The surface that concerns us is a patch of beta strands, with loops at its edges, on a GP46 family protein from Chromobacteriaceae. The binder meant to cover it was a 93-residue miniprotein. Every structure and binding effect described here came from computation, and none was measured.

The target sequence: MDAFISPQTRDYDGTQVTSLENAVYLRLTTPRGSLWHDPTLGSRLHLLAREKDVARVRRLGEEYVREALQPLLDDGRALSLEVFGIRLERGFIAVYAQLTDANGNAVPLNAWVPVS

The starting binder: HYEIEVSKLEAFLYEFRVIADEDVSEEEIERIKEEAKEEMEEIAEEIIEELAEEDEDIRELYDEGKVRFKLAFANVYTEDGKRIIRFNLFILT

Here is the predicted structure of the unmutated complex.
Amino acid sequence: MDAFISPQTRDYDGTQVTSLENAVYLRLTTPRGSLWHDPTLGSRLHLLAREKDVARVRRLGEEYVREALQPLLDDGRALSLEVFGIRLERGFIAVYAQLTDANGNAVPLNAWVPVS
Amino acid sequence: HYEIEVSKLEAFLYEFRVIADEDVSEEEIERIKEEAKEEMEEIAEEIIEELAEEDEDIRELYDEGKVRFKLAFANVYTEDGKRIIRFNLFILT
């Protein structure tokens, strides 16, 4: 299943996920500005829902992913972020990226972010 | 000498494990990465072809030359006396 990748996707085979993955999914899926106590938490990916220009979606999508996840780089929970691809689908944005966590371990992201 | 194992982690995401002997040096690790890259890219193309056979939407993108991949180095570790060089493979549509 490749809709939204979350530790709560009900994968009963015992798969474990890191707290960094949880933080990433929260930051990508929360609309930036929606939390009045922390208006900078989240992403602007939802603004791309009606964008028709594929090249613009890719460019802005990468920018918005980096904006949303930059706090994880700033506080050291992630050492690096590479964004490989952004694809707008009907009702979601597919994000293909890889972070490196604080221990140097690769954390691949194949995330589907709902947008409205 | 090395062996390559590929595993599907999820749709459009795979893991390569390049398995080398326990005594390989850091210089040999870099050489193996370079040599294995061509093999991993060939396997990636085979994976893409299989995906296109299974899914009409992917087949259409494939015929248009719009399916790409990215091979990303993950880490190197030792397991059971072997040096394991890991890569993640992203299929981009």
């Amino acid at each position: 299943m490749d809709a939204f990748i979350s530790p709560q996707t009900r994968d009963y085979d015992g798969t474990q996920v890191t707290s960094l993955e949880n933080a990433v999914y929260l930051r990508l899926t929360t609309p930036r500005g929606s939390l009045w106590h922390d208006p900078t938490l989240g992403s602007r990916l939802h603004l791309l829902a009606r964008e028709k220009d594929v090249a613009r979606v890719r460019r802005l999508g990468e920018e918005y992913v980096r904006e949303a996840l930059q706090p994880l780089l700033d506080d050291g929970r992630a050492l690096s972020l590479e964004v490989f691809g952004i694809r707008l689908e009907r009702g979601f944005i597919a994000v293909y990226a890889q972070l490196t966590d604080a221990n140097g371990n690769a954390v691949p992201l194949n995330a589907w972010v709902p947008v409205s | 000498h090395y062996e390559i194992e590929v595993s599907k982690l999820e749709a459009f995401l795979y893991e390569f494990r390049v398995i080398a002997d326990e005594d390989v040096s850091e210089e040999e690790i870099e050489r193996i990465k370079e040599e294995a890259k061509e093999e991993m890219e060939e396997i990636a193309e085979e994976i893409i072809e299989e995906l296109a056979e299974e899914d009409e939407d992917i087949r259409e993108l494939y015929d248009e030359g719009k399916v790409r991949f990215k091979l990303a180095f993950a880490n190197v570790y030792t397991e059971d006396g072997k040096r394991i060089i890991r890569f993640n493979l992203f299929i981009l549509t």

The starting design had no dependable pose on the target, and it stood as the best design so far.

The first candidate, N75H with L92F, was predicted to bind worse. Both replacements put rings on binder strands, the third and fourth, but the pose stayed uncertain, so no contact could explain the loss.

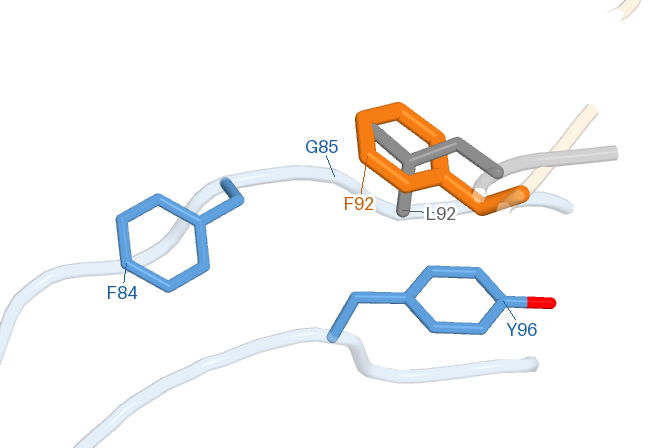
L92F near target F84, G85 and Y96, with the old binder overlaid on the new pose, the old side chain gray, the new orange and target residues blue. Only one of the repeated predictions is pictured each time, with dashes for its possible hydrogen bonds; a bond that most other predictions lack is treated as absent in the text.

N88M and F90M together were expected to hurt. With these flexible methionines on its fourth strand, the binder still had no settled position, leaving the cause unclear.

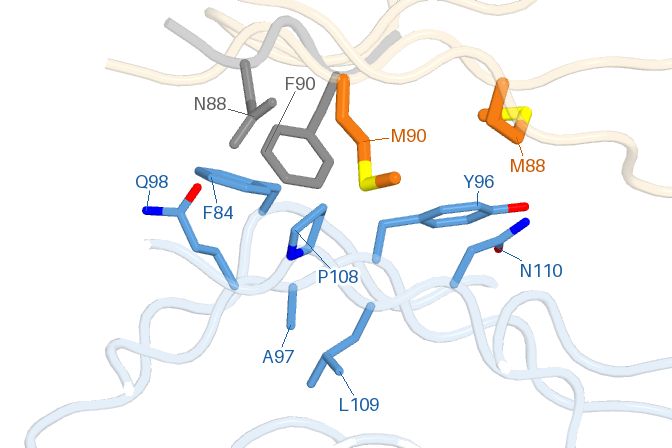
F90M and N88M with target residues including F84, Y96, Q98 and P108.

A11P with E38S left predicted binding about the same. The binder's loop residue P11 made a backbone hydrogen bond to target N110, while S38, in its first helix, found no lasting contact.

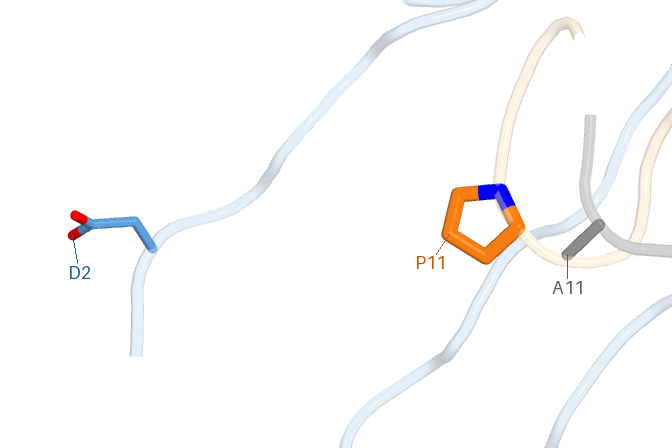
A11P with target D2.

E10I with F90I gave a predicted loss. These branched, hydrophobic strand residues produced no reliable pose from which to read a reason.

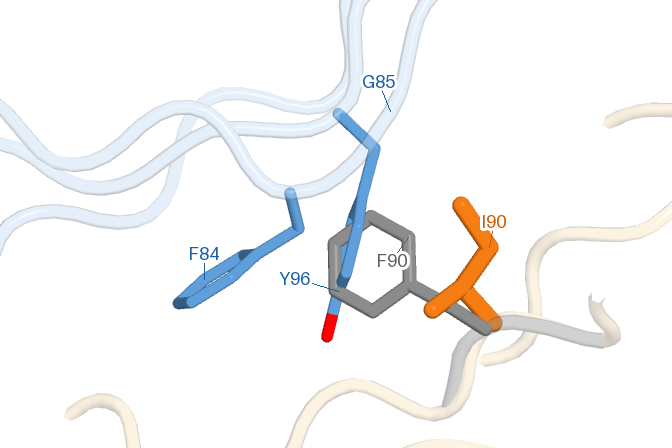
F90I near target F84, G85 and Y96, with the old binder overlaid.

Pairing A11P with D80N made little predicted difference. Binder P11 again bonded through its backbone to target N110, and binder N80, in another loop, had no regular partner. The starting design remained the best design so far.

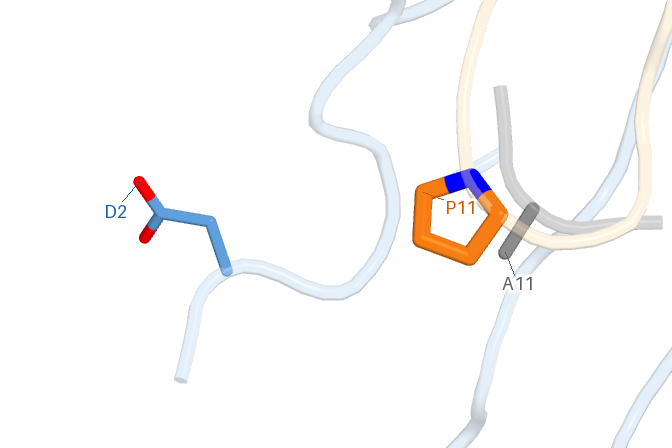
A11P beside target D2.

E10R with E38S was predicted to bind far better. Where no pose had been dependable, R10 on the binder's first strand now hydrogen-bonded to target N110 and the backbone of target P108. Arginine's long reach and several donors plausibly suited those acceptors. Binder S38 made no consistent contact, though arginine was never tested without it. Both were carried forward.

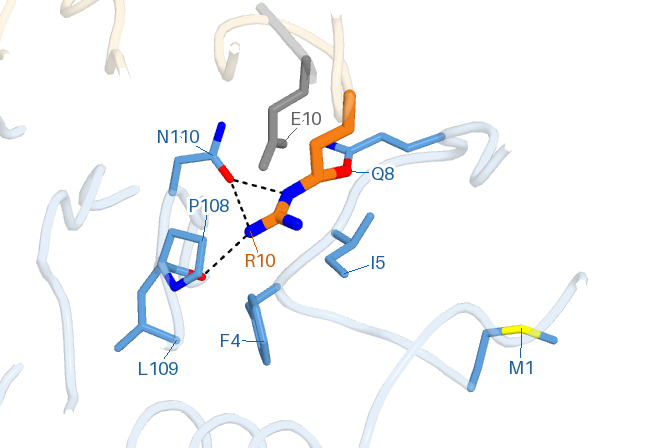
E10R with target residues including F4, P108, L109 and N110.

Adding A11P and T93V brought a predicted gain, and the pose moved. Binder position 11 kept its backbone bond to target N110. At the binder's tip, V93 retained threonine's backbone bond to target Y96, added one to target R87, and rested against target W112. Binder K66 also gained a backbone bond to that arginine. Trading a hydroxyl for a methyl may have suited the tryptophan, but the replacements shared the credit, and both were kept.

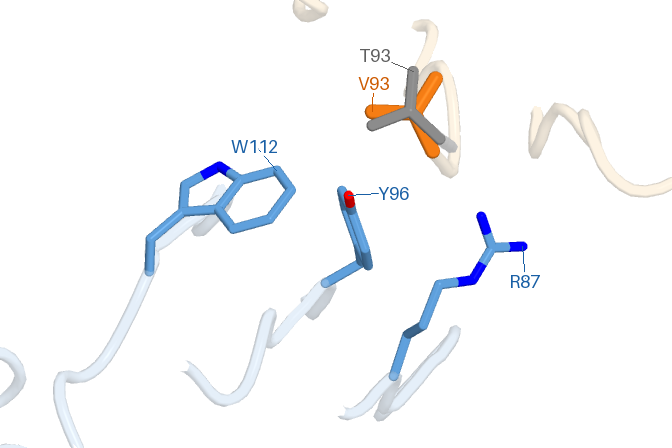
T93V with target R87, Y96 and W112.

P11S with F12N was expected to hurt badly. Locally little changed: binder position 11 still bonded to target N110, and position 12 still only grazed it. Farther away, binder K66 lost its bond to target R87. The more polar loop may have been less well organized, though the contacts left that open.

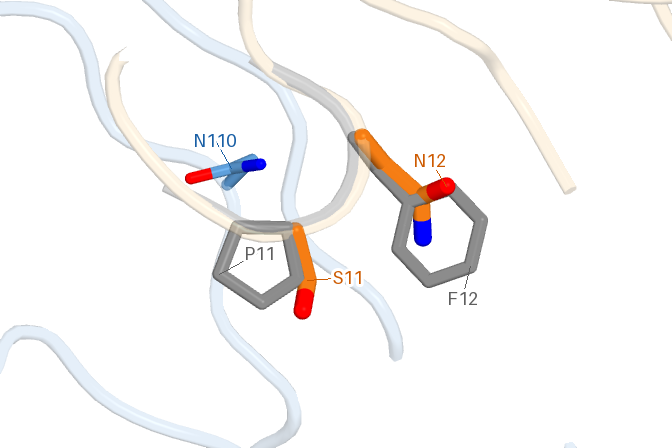
P11S and F12N near target N110, with the old binder overlaid.

L92N alone produced a large predicted loss. On the binder's fourth strand, asparagine lay against target Y96 as leucine had, but the backbone bonds from binder K66 to target R87 and binder V93 to target Y96 disappeared. Leucine probably seated this end better than a polar amide could. Since phenylalanine had appeared in an earlier losing pair, hydrophobicity alone was no guarantee.

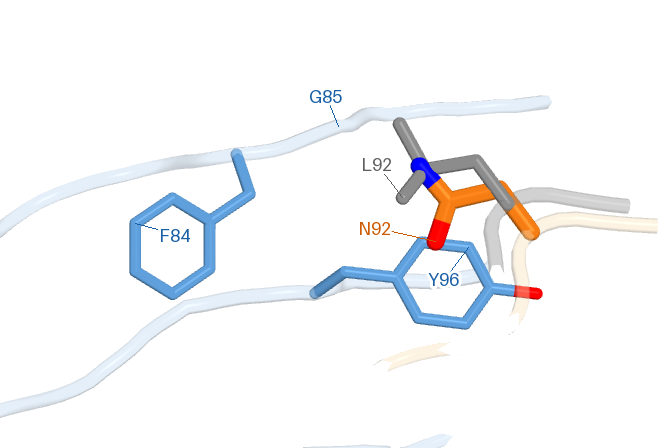
L92N with target F84, G85 and Y96.

R68D alone was expected to help. The arginine on the binder's third strand had lacked a stable partner, whereas aspartate formed a salt bridge with target R87. The backbone of binder L92 also gained a bond to that residue. Reversing the charge likely turned repulsion into attraction, and this became the best design so far.

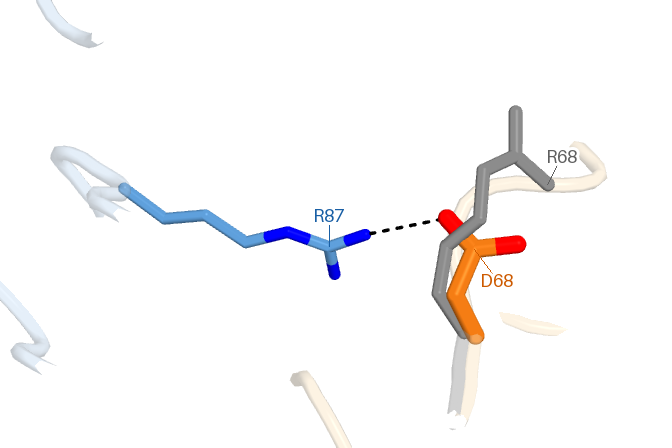
R68D with target R87, with the old binder overlaid.

F12L with L61Q was predicted to bind about as well. By now binder F12 nestled against target F4 and W112, and leucine met target M1 instead. In the binder's second helix, Q61 brushed target R87 and E89, where leucine had made no sustained contact. Those particular aromatic contacts seemed dispensable in this pairing, and neither replacement was kept.

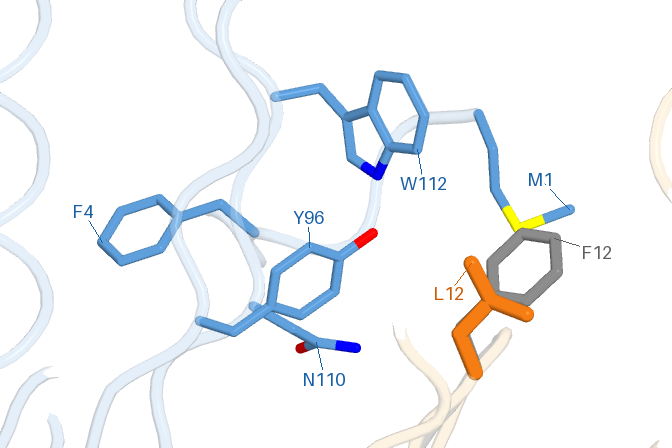
F12L with target residues including M1, F4 and W112.

L13V alone was predicted to bind far worse. Leucine, on the binder's second strand, had leaned on target P108, and valine touched both that proline and target N110. The contacts did not explain the drop. Perhaps the shorter side chain, branched close to the backbone, fitted less snugly.

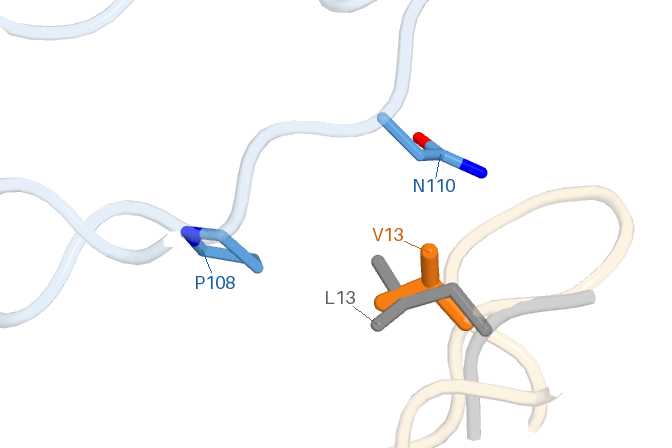
L13V with target P108 and N110.

L13F with F73D also came out as a large predicted loss. The pose became unreliable, so neither binder L13's contact with target P108 nor binder F73's backbone bond to target Q98 had a trustworthy counterpart. A bulkier residue at 13 or a charge on the third strand could each have been responsible.

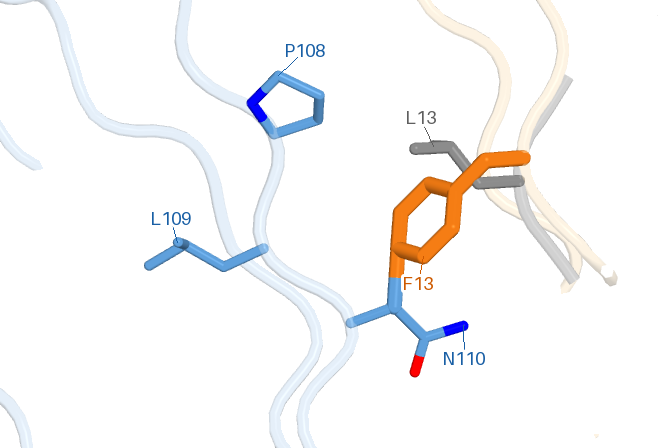
L13F with target P108, L109 and N110.

R10K with K70P was expected to hurt severely. Binder K10 merely lay against target N110, without arginine's hydrogen bonds, while binder P70 touched target F84 as lysine had. Binder F12 lost target W112, and binder V93 lost its bond to target Y96. Lysine lacks arginine's broad donor group, and proline can distort a strand, so either might have contributed.

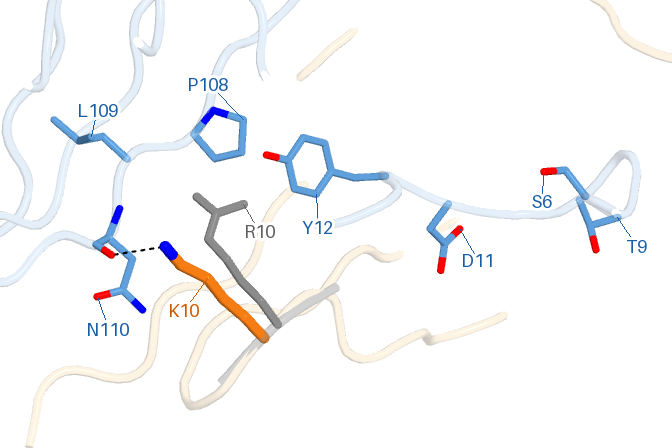
R10K with target residues including P108, L109 and N110.

For D57H with F90M, the predicted loss was large. Position 57, in the binder's second helix, gave up a salt bridge with target R90 for contact with target M1. Binder F90 had sat among target F84, Y96, A97 and P108, and methionine exchanged the alanine for target L109. Binder F12 also left target W112. Both the missing charge and the missing ring were plausible causes.

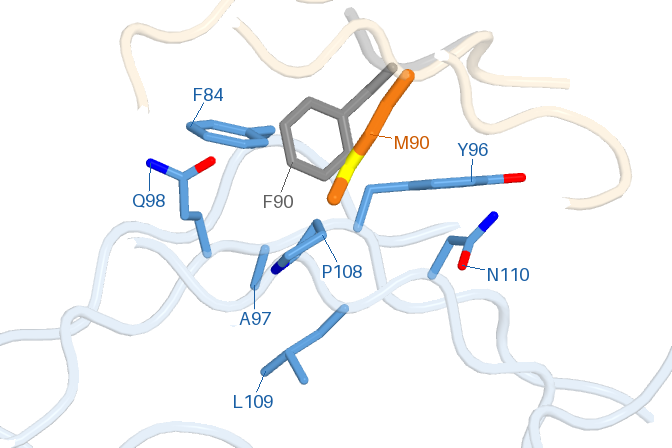
F90M with target residues including F84, Y96, A97 and P108.

F12M with N88S was predicted to bind worse, with a shifted pose. Binder M12 left target F4 and W112 and only skimmed target N110. Binder S88 kept asparagine's hydrogen bond to target Q98 but, being shorter, apparently could not reach target P108. New contacts from binder L13 to target N110 and binder V93 to target W112 evidently did not compensate.

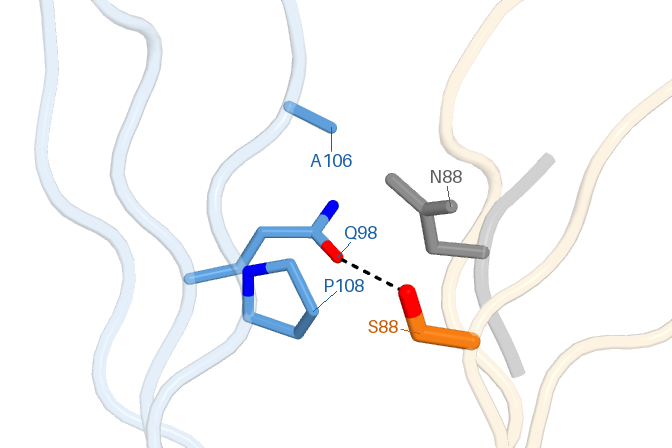
N88S with target Q98, A106 and P108.

The best design overall was therefore the R68D candidate, which also carried E10R, A11P, E38S and T93V. It had a confidently modelled interface and was predicted to bind far better than the start.

Its sequence: HYEIEVSKLRPFLYEFRVIADEDVSEEEIERIKEEAKSEMEEIAEEIIEELAEEDEDIRELYDEGKVDFKLAFANVYTEDGKRIIRFNLFILV

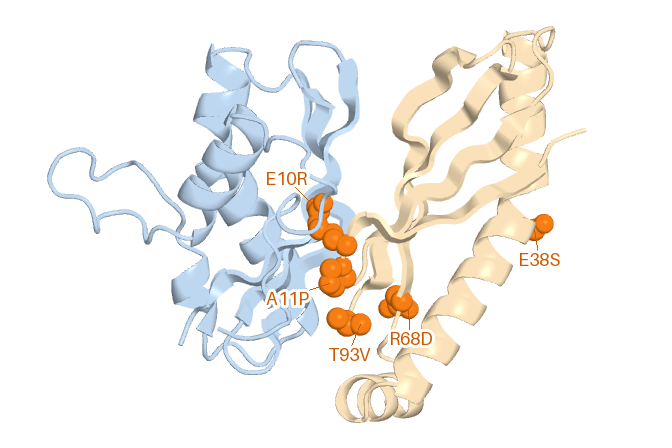
The whole final complex, with the target pale blue, the binder pale orange and side chains that differ from the start as orange spheres.

So what did this target want? The predictions favored a hydrophobic center, with binder F90 among target F84, Y96, A97 and P108, flanked by leucines at binder positions 13 and 92. Binder K70 and A72 covered target F84, and binder F12 met target F4 and W112, though leucine was tolerated there in one pairing.

Around that center, they favored arginine at binder position 10, bonding to target P108 and N110, and aspartates at binder positions 57 and 68, facing target R90 and R87. Binder N88 offered target Q98 a polar partner, while the backbones of binder P11, K66, F73, L92 and V93 bonded along target N110, R87, Q98 and Y96.

The clearest things to avoid, each shown by a single replacement, were valine at binder position 13, asparagine at 92 and arginine at 68. Replacing binder N88 or F90, or swapping R10 for lysine, also accompanied predicted losses, but only in pairs, so those warnings were less certain.